Scientist: The target is Regulator of G-protein signaling 8.

Target sequence: MITTQKRHSMERRSRGQTEFSEENLEFWLACEEFKKIRSTTKLAAKAHRIFEEFIDVQAPREVNLDFQTREATRRNLEEPSPSCFDQAQGKIHSLMEKDSYPRFLRSKIYTDLLSQTQRRLS

Starting minibinder: QISKKELYDSLKSDPNISAGFKIFIYAIAYEKVLRSGKMSKKEKEELQKELMKLIEKAAKEELKSQ

Predicted structure:
């Protein structure tokens, strides 16, 4: 029988795409993909989609950005360029390195993979 | 427009991304693939092999620093 505490842990893991900041990683990856777009029209369209999905207030997959960074990015979209998300992307990268990455290194996902690798090396 | 494979391949060789962050990226992609079931068995096996190579390299580098 699953206790209330165990059920809460399972619920957090089920919603737990946020446990490893999936929105942060998906935003970061979208920015890498965005920088490779060569078409000016597609670049502008993608920039607005990224902003609406991840950055705007109440975005469905909102990443945690300070007000100044969000507004600087909003201003960049007035004339989109390959660099318009560079500041936001860098802050999200730093957040992931401070929070998600250390938690990932302690996670069962990583420790299982590391143990499997060490057995193969031995 | 580039494929997810091309994106991950370019990230693997990027000198500005730490080895640990590369492992994090690939592990999350691997978990997502396992959950979705949308990739072929061959594609899942290739992603797992790349992840294990990255972990192996990082483990060897960590052992040298000890």
């Amino acid at each position: 029988m699953i206790t209330t505490q165990k059920r809460h842990s399972m619920e957090r893991r089920s919603r737990g795409q946020t446990e490893f900041s999936e929105e942060n990683l998906e935003f970061w990856l979208a920015c890498e993909e965005f920088k490779k777009i060569r078409s000016t029209t597609k670049l502008a369209a993608k920039a607005h989609r990224i902003f609406e999905e991840f950055i705007d207030v109440q975005a469905p997959r909102e990443v945690n950005l300070d007000f100044q960074t969000r507004e600087a990015t909003r201003r960049n979209l007035e004339e989109p360029s390959p660099s318009c998300f560079d500041q936001a992307q860098g802050k999200i990268h730093s957040l992931m390195e401070k929070d998600s990455y250390p938690r990932f290194l302690r996670s069962k996902i990583y420790t299982d993979l590391l143990s499997q690798t060490q057995r193969r090396l031995s | 427009q580039i494929s997810k494979k091309e994106l991950y391949d370019s990230l693997k060789s990027d000198p500005n991304i730490s080895a640990g962050f590369k492992i994090f990226i690939y592990a999350i992609a691997y978990e997502k693939v396992l959950r979705s079931g949308k990739m072929s068995k061959k594609e899942k096996e290739e992603l797992q092999k790349e992840l294990m190579k990255l972990i192996e390299k990082a483990a060897k580098e960590e052992l040298k620093s000890q």

Colleague: All structures and binding outcomes here come from prediction, not measurement.

Scientist: If I introduce A27I and E62Y into the binder, does predicted binding go down?

Colleague: No, it goes up, so this becomes the working design. In the binder's second helix, I27 rests against target F104 as alanine did. In the third, E62 had no stable partner, while Y62 grazes target Y101 and Y110. Extra nonpolar surface near these rings may help, but neither swap can be credited alone.

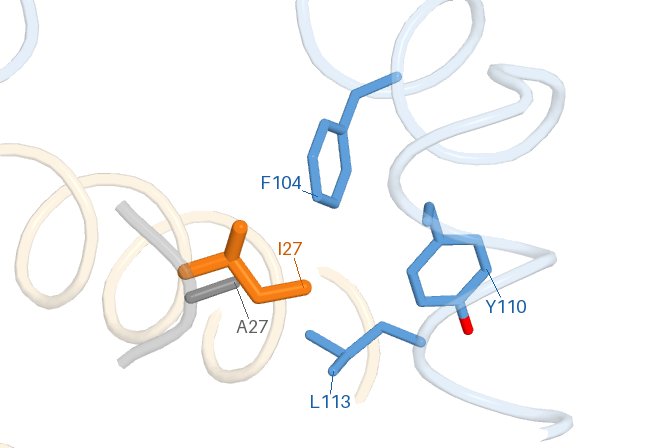
A27I beside target F104, Y110 and L113, with the old side chain gray, the new one orange and target residues blue. Throughout, dashed lines are the polar contacts of just the one model drawn; some don't hold up in repeat predictions, and the text doesn't count them.

Scientist: Are F24L and I28V bad news for binding?

Colleague: Yes, predicted binding suffers, and neither is kept. Binder F24 lies against target S100, Y101 and F104; leucine keeps the two rings but loses S100. V28 still meets target L25, as isoleucine did. Both swaps shrink second-helix side chains, which probably leaves this hydrophobic surface less well covered.

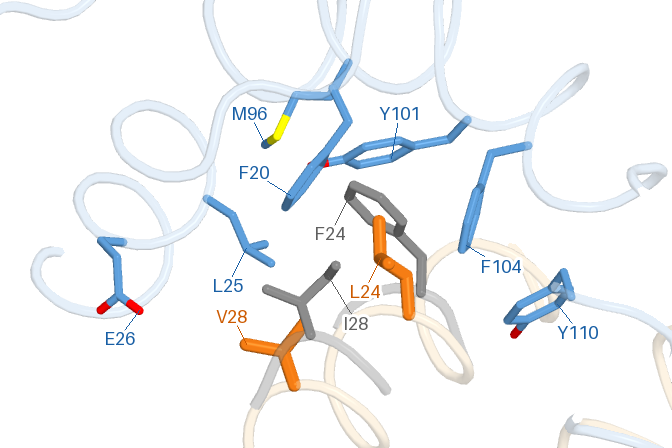
F24L and I28V near target L25, Y101 and F104.

Scientist: What do you expect from I23V with F24L?

Colleague: Binding is likely much impaired relative to the working design, so both are dropped. Binder I23 touches target F104 and Y110, next to F24's patch. The variant has no reliable placement, so its contacts can't explain the result. F24L is common to this setback and the previous one, which casts suspicion on it without isolating it.

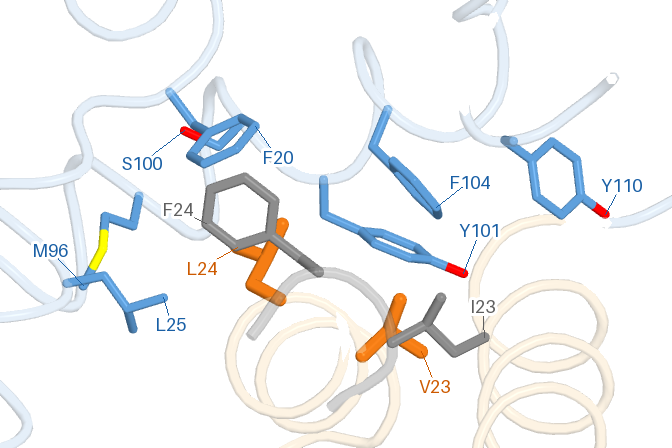
F24L and I23V near target Y101, F104 and Y110.

Scientist: Does the F21D and F24W variant outperform the working design?

Colleague: No, it underperforms badly in the prediction and is set aside. Binder F21, in the second helix, nestles against target W28, H93 and M96. Aspartate would put a charge on that largely nonpolar patch, and tryptophan may be too bulky at 24. Those are guesses, since the variant's position on the target is uncertain.

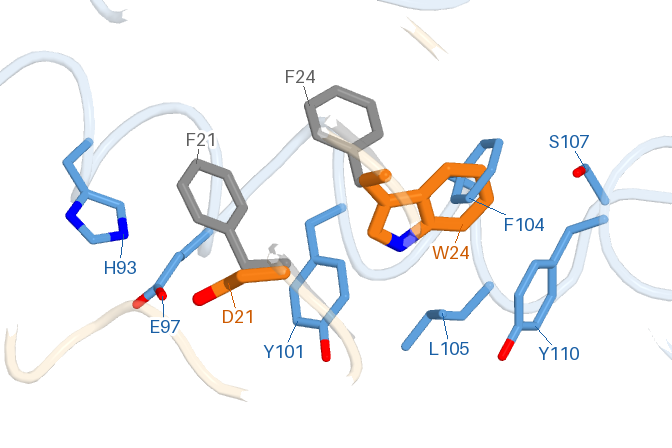
F24W and F21D laid onto the earlier design's pose, near target H93, E97, Y101 and F104.

Scientist: If I make I27G and I55F, does binding drop?

Colleague: No, it's predicted to rise sharply, and this is the new working design. In the binder's third helix, I55 reached only target L113, whereas F55 spans Y110, L113 and T117. G27 gives up isoleucine's packing against target F104 and just brushes F104 and L113. Glycine usually costs helix stability, but here it may make room for the ring, so the swaps could work as a pair. Binder K4 also gains a salt bridge to target E26.

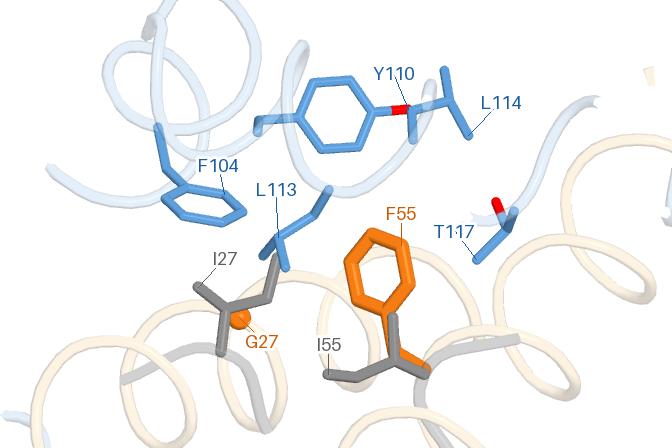
I55F and I27G near target F104, Y110, L113 and T117.

Scientist: Real talk, are Q1E and L11Y bad news?

Colleague: Yes, modelled binding suffers heavily, so the working design stays. At the binder's tip, Q1 skimmed target E33, and E1 skims E53 instead. In the first helix, L11 sat against target W28, but tyrosine moves to L29. Binder I2 loses target E33 and K36, and the K4 salt bridge goes. New contacts form elsewhere, but they apparently don't make up for disturbing this end of the binder.

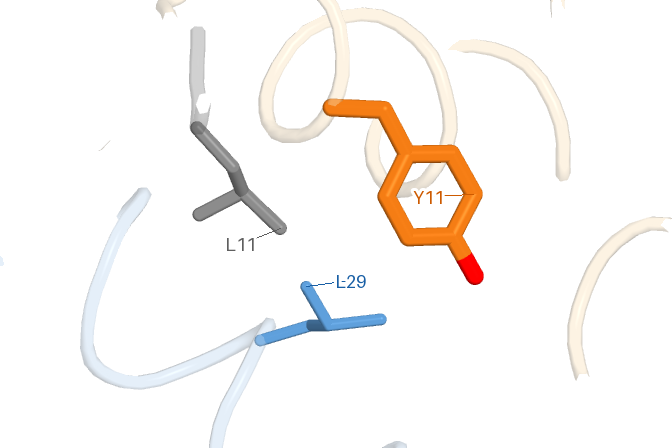
L11Y beside target L29, with the old binder laid onto the new pose.

Scientist: What's the expected outcome of I23M and F24R?

Colleague: Likely weaker binding, and we leave both behind. M23 keeps isoleucine's contact with target Y110. Binder F24 by now covers target L25, M96, S100, Y101 and F104, while arginine reaches only F20 and F104. A flexible, charged side chain seems a poor substitute for a flat ring here, though methionine may contribute too.

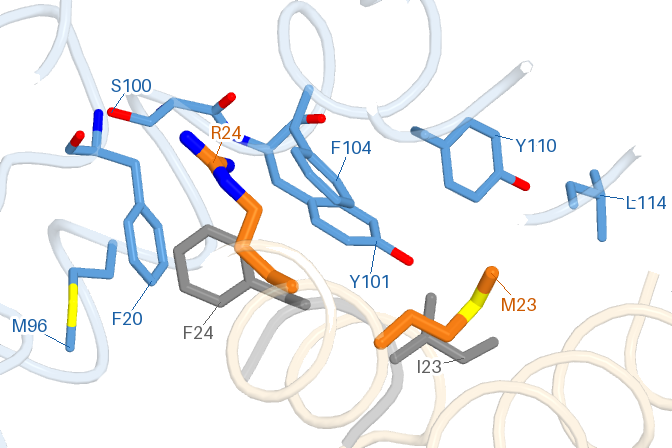
F24R and I23M near target F20, Y101, F104 and Y110.

Scientist: Does a variant with K4V, K60L and Y62W beat the working design?

Colleague: No, it's predicted to fall far short and isn't adopted. Valine in the binder's first helix can't make K4's salt bridge to target E26 and finds no lasting partner. In the third helix, L60 meets target L121 as lysine did, and W62 touches target Y101 as lightly as tyrosine. Binder F55 also loses target T117. These modest changes don't clearly explain so large a drop.

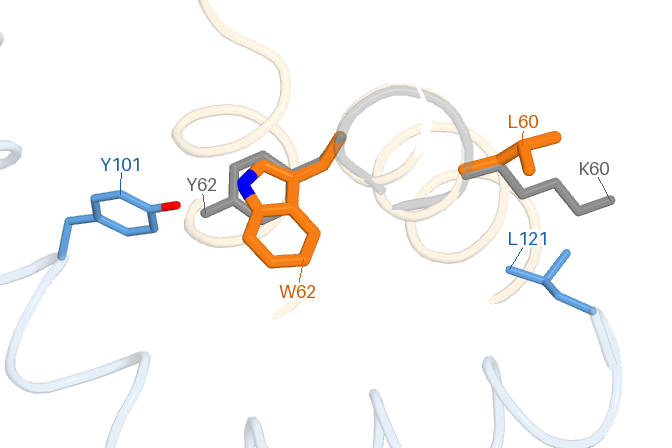
Y62W and K60L near target Y101 and L121.

Scientist: If I introduce I25Q and I28F, does binding go down?

Colleague: Yes, steeply by prediction, so both isoleucines stay. Binder I25 leans on target W28, and I28 fits among target F20, L25 and F104. The variant doesn't settle convincingly on the target, so I can only infer that glutamine is too polar, the ring too large, or both.

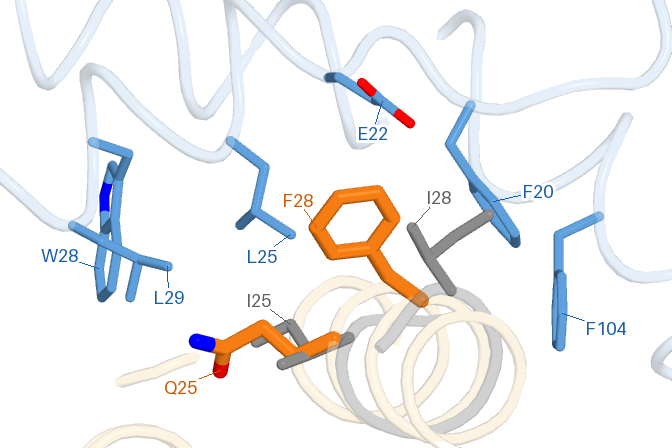
I28F and I25Q near target F20, L25, W28 and F104.

Scientist: Is combining I23V, I28A and F55I bad news?

Colleague: Yes, computed binding suffers greatly, and the variant is discarded. V23 still reaches target Y110. But A28 keeps only target F20, losing L25 and F104, and I55 keeps only target L113, losing Y110 and T117. The lost hydrophobic coverage at binder 28 and 55 is the likeliest cause.

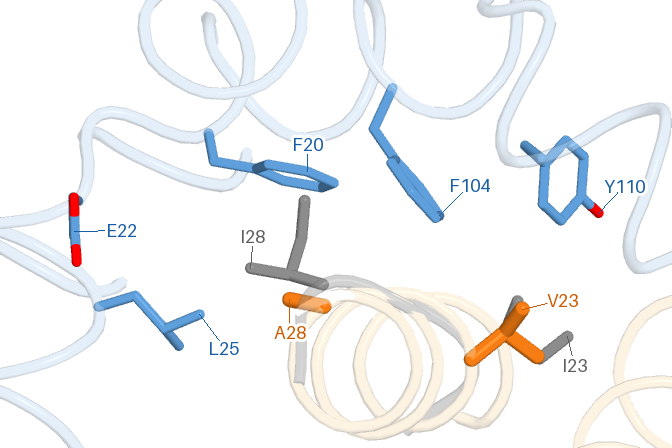
I28A and I23V near target F20, L25, F104 and Y110.

Scientist: How should F21Q, K32Y and F55V compare with the working design?

Colleague: They likely bind far more weakly, so none carries forward. Binder F21 covered target W28, H93, M96 and E97, while glutamine holds on to nothing. In the second helix, Y32 trades lysine's salt bridge to target E26 for contact with F20, S21 and E22. V55 loses target T117. The whole binder shifts, perhaps because two anchoring rings go at once.

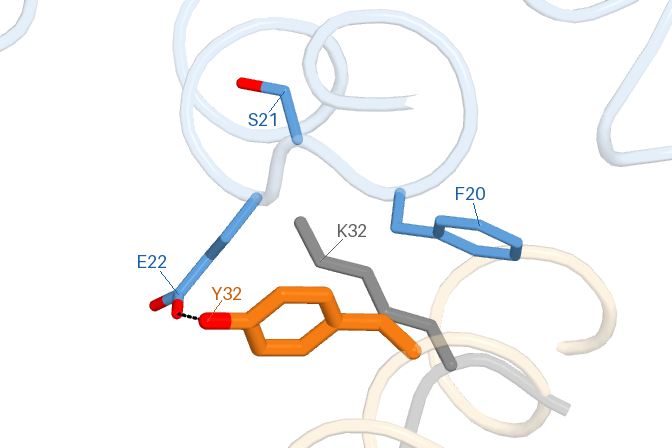
K32Y near target F20, S21 and E22, with the old binder laid onto the new pose.

Scientist: Does the N16K and F21L variant outperform the working design?

Colleague: No, they perform alike in the prediction, and the working design is unchanged. In a binder loop, N16 had no regular partner, and K16 only grazes target H93. L21 keeps target H93 and E97 but loses W28 and M96. Binder S18 gains a hydrogen bond to target E97, which may compensate. So position 21 can apparently do without a ring, at least in this pairing.

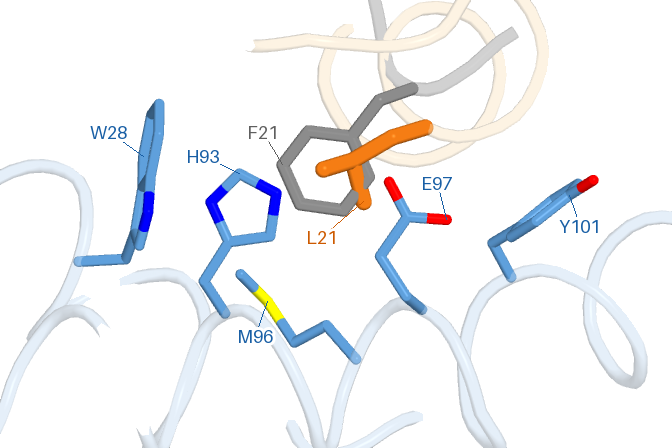
F21L near target W28, H93, M96 and E97.

Scientist: If I try I25V and E56A, does binding fall?

Colleague: No, it's expected to rise, giving a new working design. Binder position 25 stays nonpolar and moves from target W28 to L25. In the third helix, A56 keeps target T117 but lets go of R120, and alanine suits a helix well. Binder L11 regains target E32, and L63 picks up target L114. The smaller side chains may let the helices seat better. Binder K4's salt bridge is lost, so it seems dispensable.

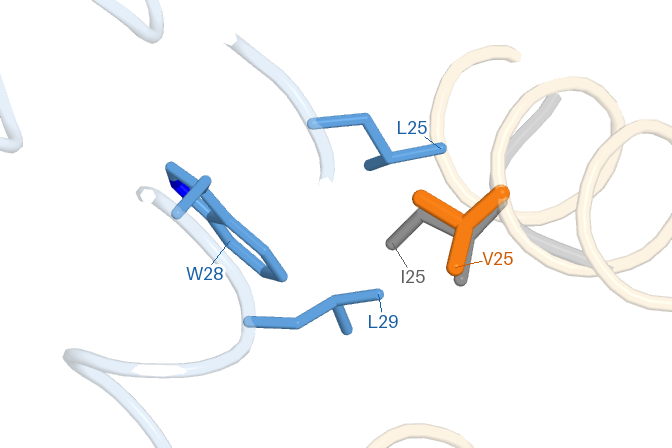
I25V near target L25, W28 and L29.

Scientist: Are S18K, F21I and E31W bad news for binding?

Colleague: Yes, predicted binding suffers severely, and we keep none of them. The binder's loop residue S18 skims target E97, F21 covers the patch around target W28, and second-helix E31 lies against target I109. No trustworthy arrangement emerges for the variant. Isoleucine branches close to the backbone and may fit at 21 less well than leucine, but either other swap could be responsible.

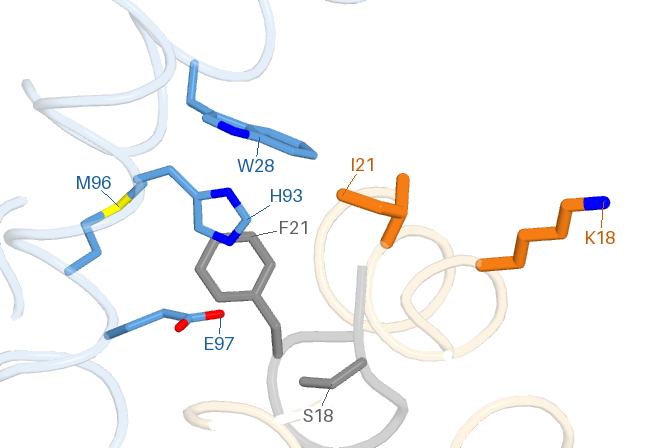
F21I and S18K laid onto the earlier design's pose, near target W28, H93, M96 and E97.

Scientist: Give me the expected result for F24K and L63M.

Colleague: Binding is likely far poorer, so the working design stands. Binder L63, late in the third helix, touches target L114, and methionine is a mild change. Lysine at 24 would replace the ring against target M96, Y101 and F104 with a charge. The variant's placement is too doubtful to give contacts, but I suspect F24K, since every variant replacing F24 has ranked lower.

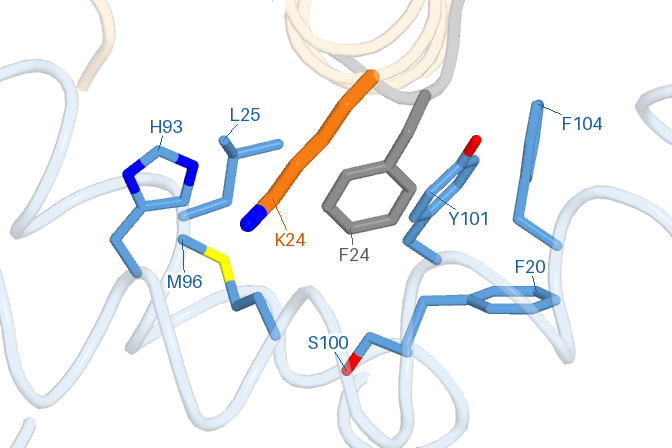
F24K laid onto the earlier design's pose, near target M96, S100, Y101 and F104.

Scientist: Does the I23V, A29S and K32M variant outperform the working design?

Colleague: Yes, it does in the prediction, and all three swaps are kept. V23 holds target Y110 while giving up F104. Binder A29 had no consistent contact, and S29 lightly touches target L25 and L29. K32 formed a salt bridge with target E26 but sat near the like charge of R61. Methionine lies along target E22, L25 and E26, so added packing and less repulsion may outweigh the lost bridge. I23V's presence here suggests its partners caused the earlier setbacks.

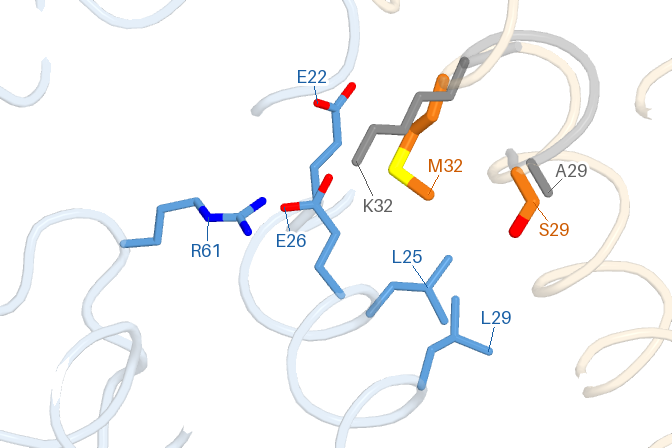
K32M and A29S near target E22, L25, E26, L29 and R61.

Scientist: Which design comes out best overall?

Colleague: That last one, with a confidently modelled interface and far better predicted binding than the start. It carries I23V, I25V, A27G, I55F, E56A and E62Y, along with A29S and K32M.

Final sequence: QISKKELYDSLKSDPNISAGFKVFVYGISYEMVLRSGKMSKKEKEELQKELMKLFAKAAKEYLKSQ

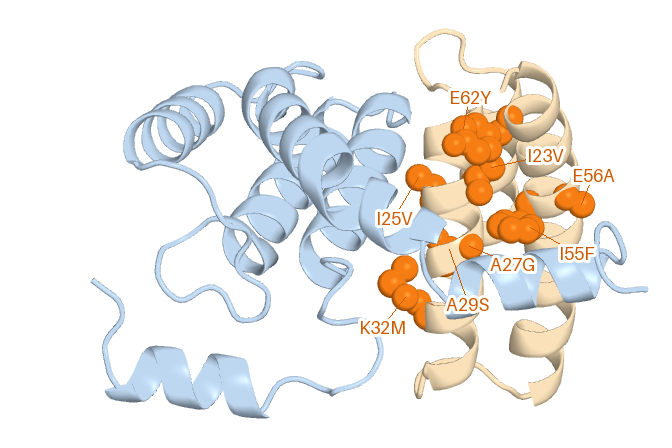
The final complex, with the target pale blue, the binder pale orange and side chains that differ from the start as orange spheres.

Scientist: So what does this target want from a binder?

Colleague: The predictions favor a hydrophobic face on the binder's second helix, supported by the other two. They favor phenylalanine at 24 against target M96, S100, Y101 and F104, isoleucine at 28 against target F20, L25 and F104, and phenylalanine at 55 across target Y110, L113, L114 and T117, paired with glycine at 27. Position 21 suits phenylalanine or perhaps leucine near target H93, and leucine at 11 covers target W28.

Around that core, they favor valine at binder 23 and 25, alanine at 56 and methionine at 32, with binder R35 keeping its salt bridge to target E22. They argue against polar or charged side chains at 21, 24 and 25, resizing 24 or 28, and shrinking 55. Because the swaps all came in groups, each single-position preference remains an inference.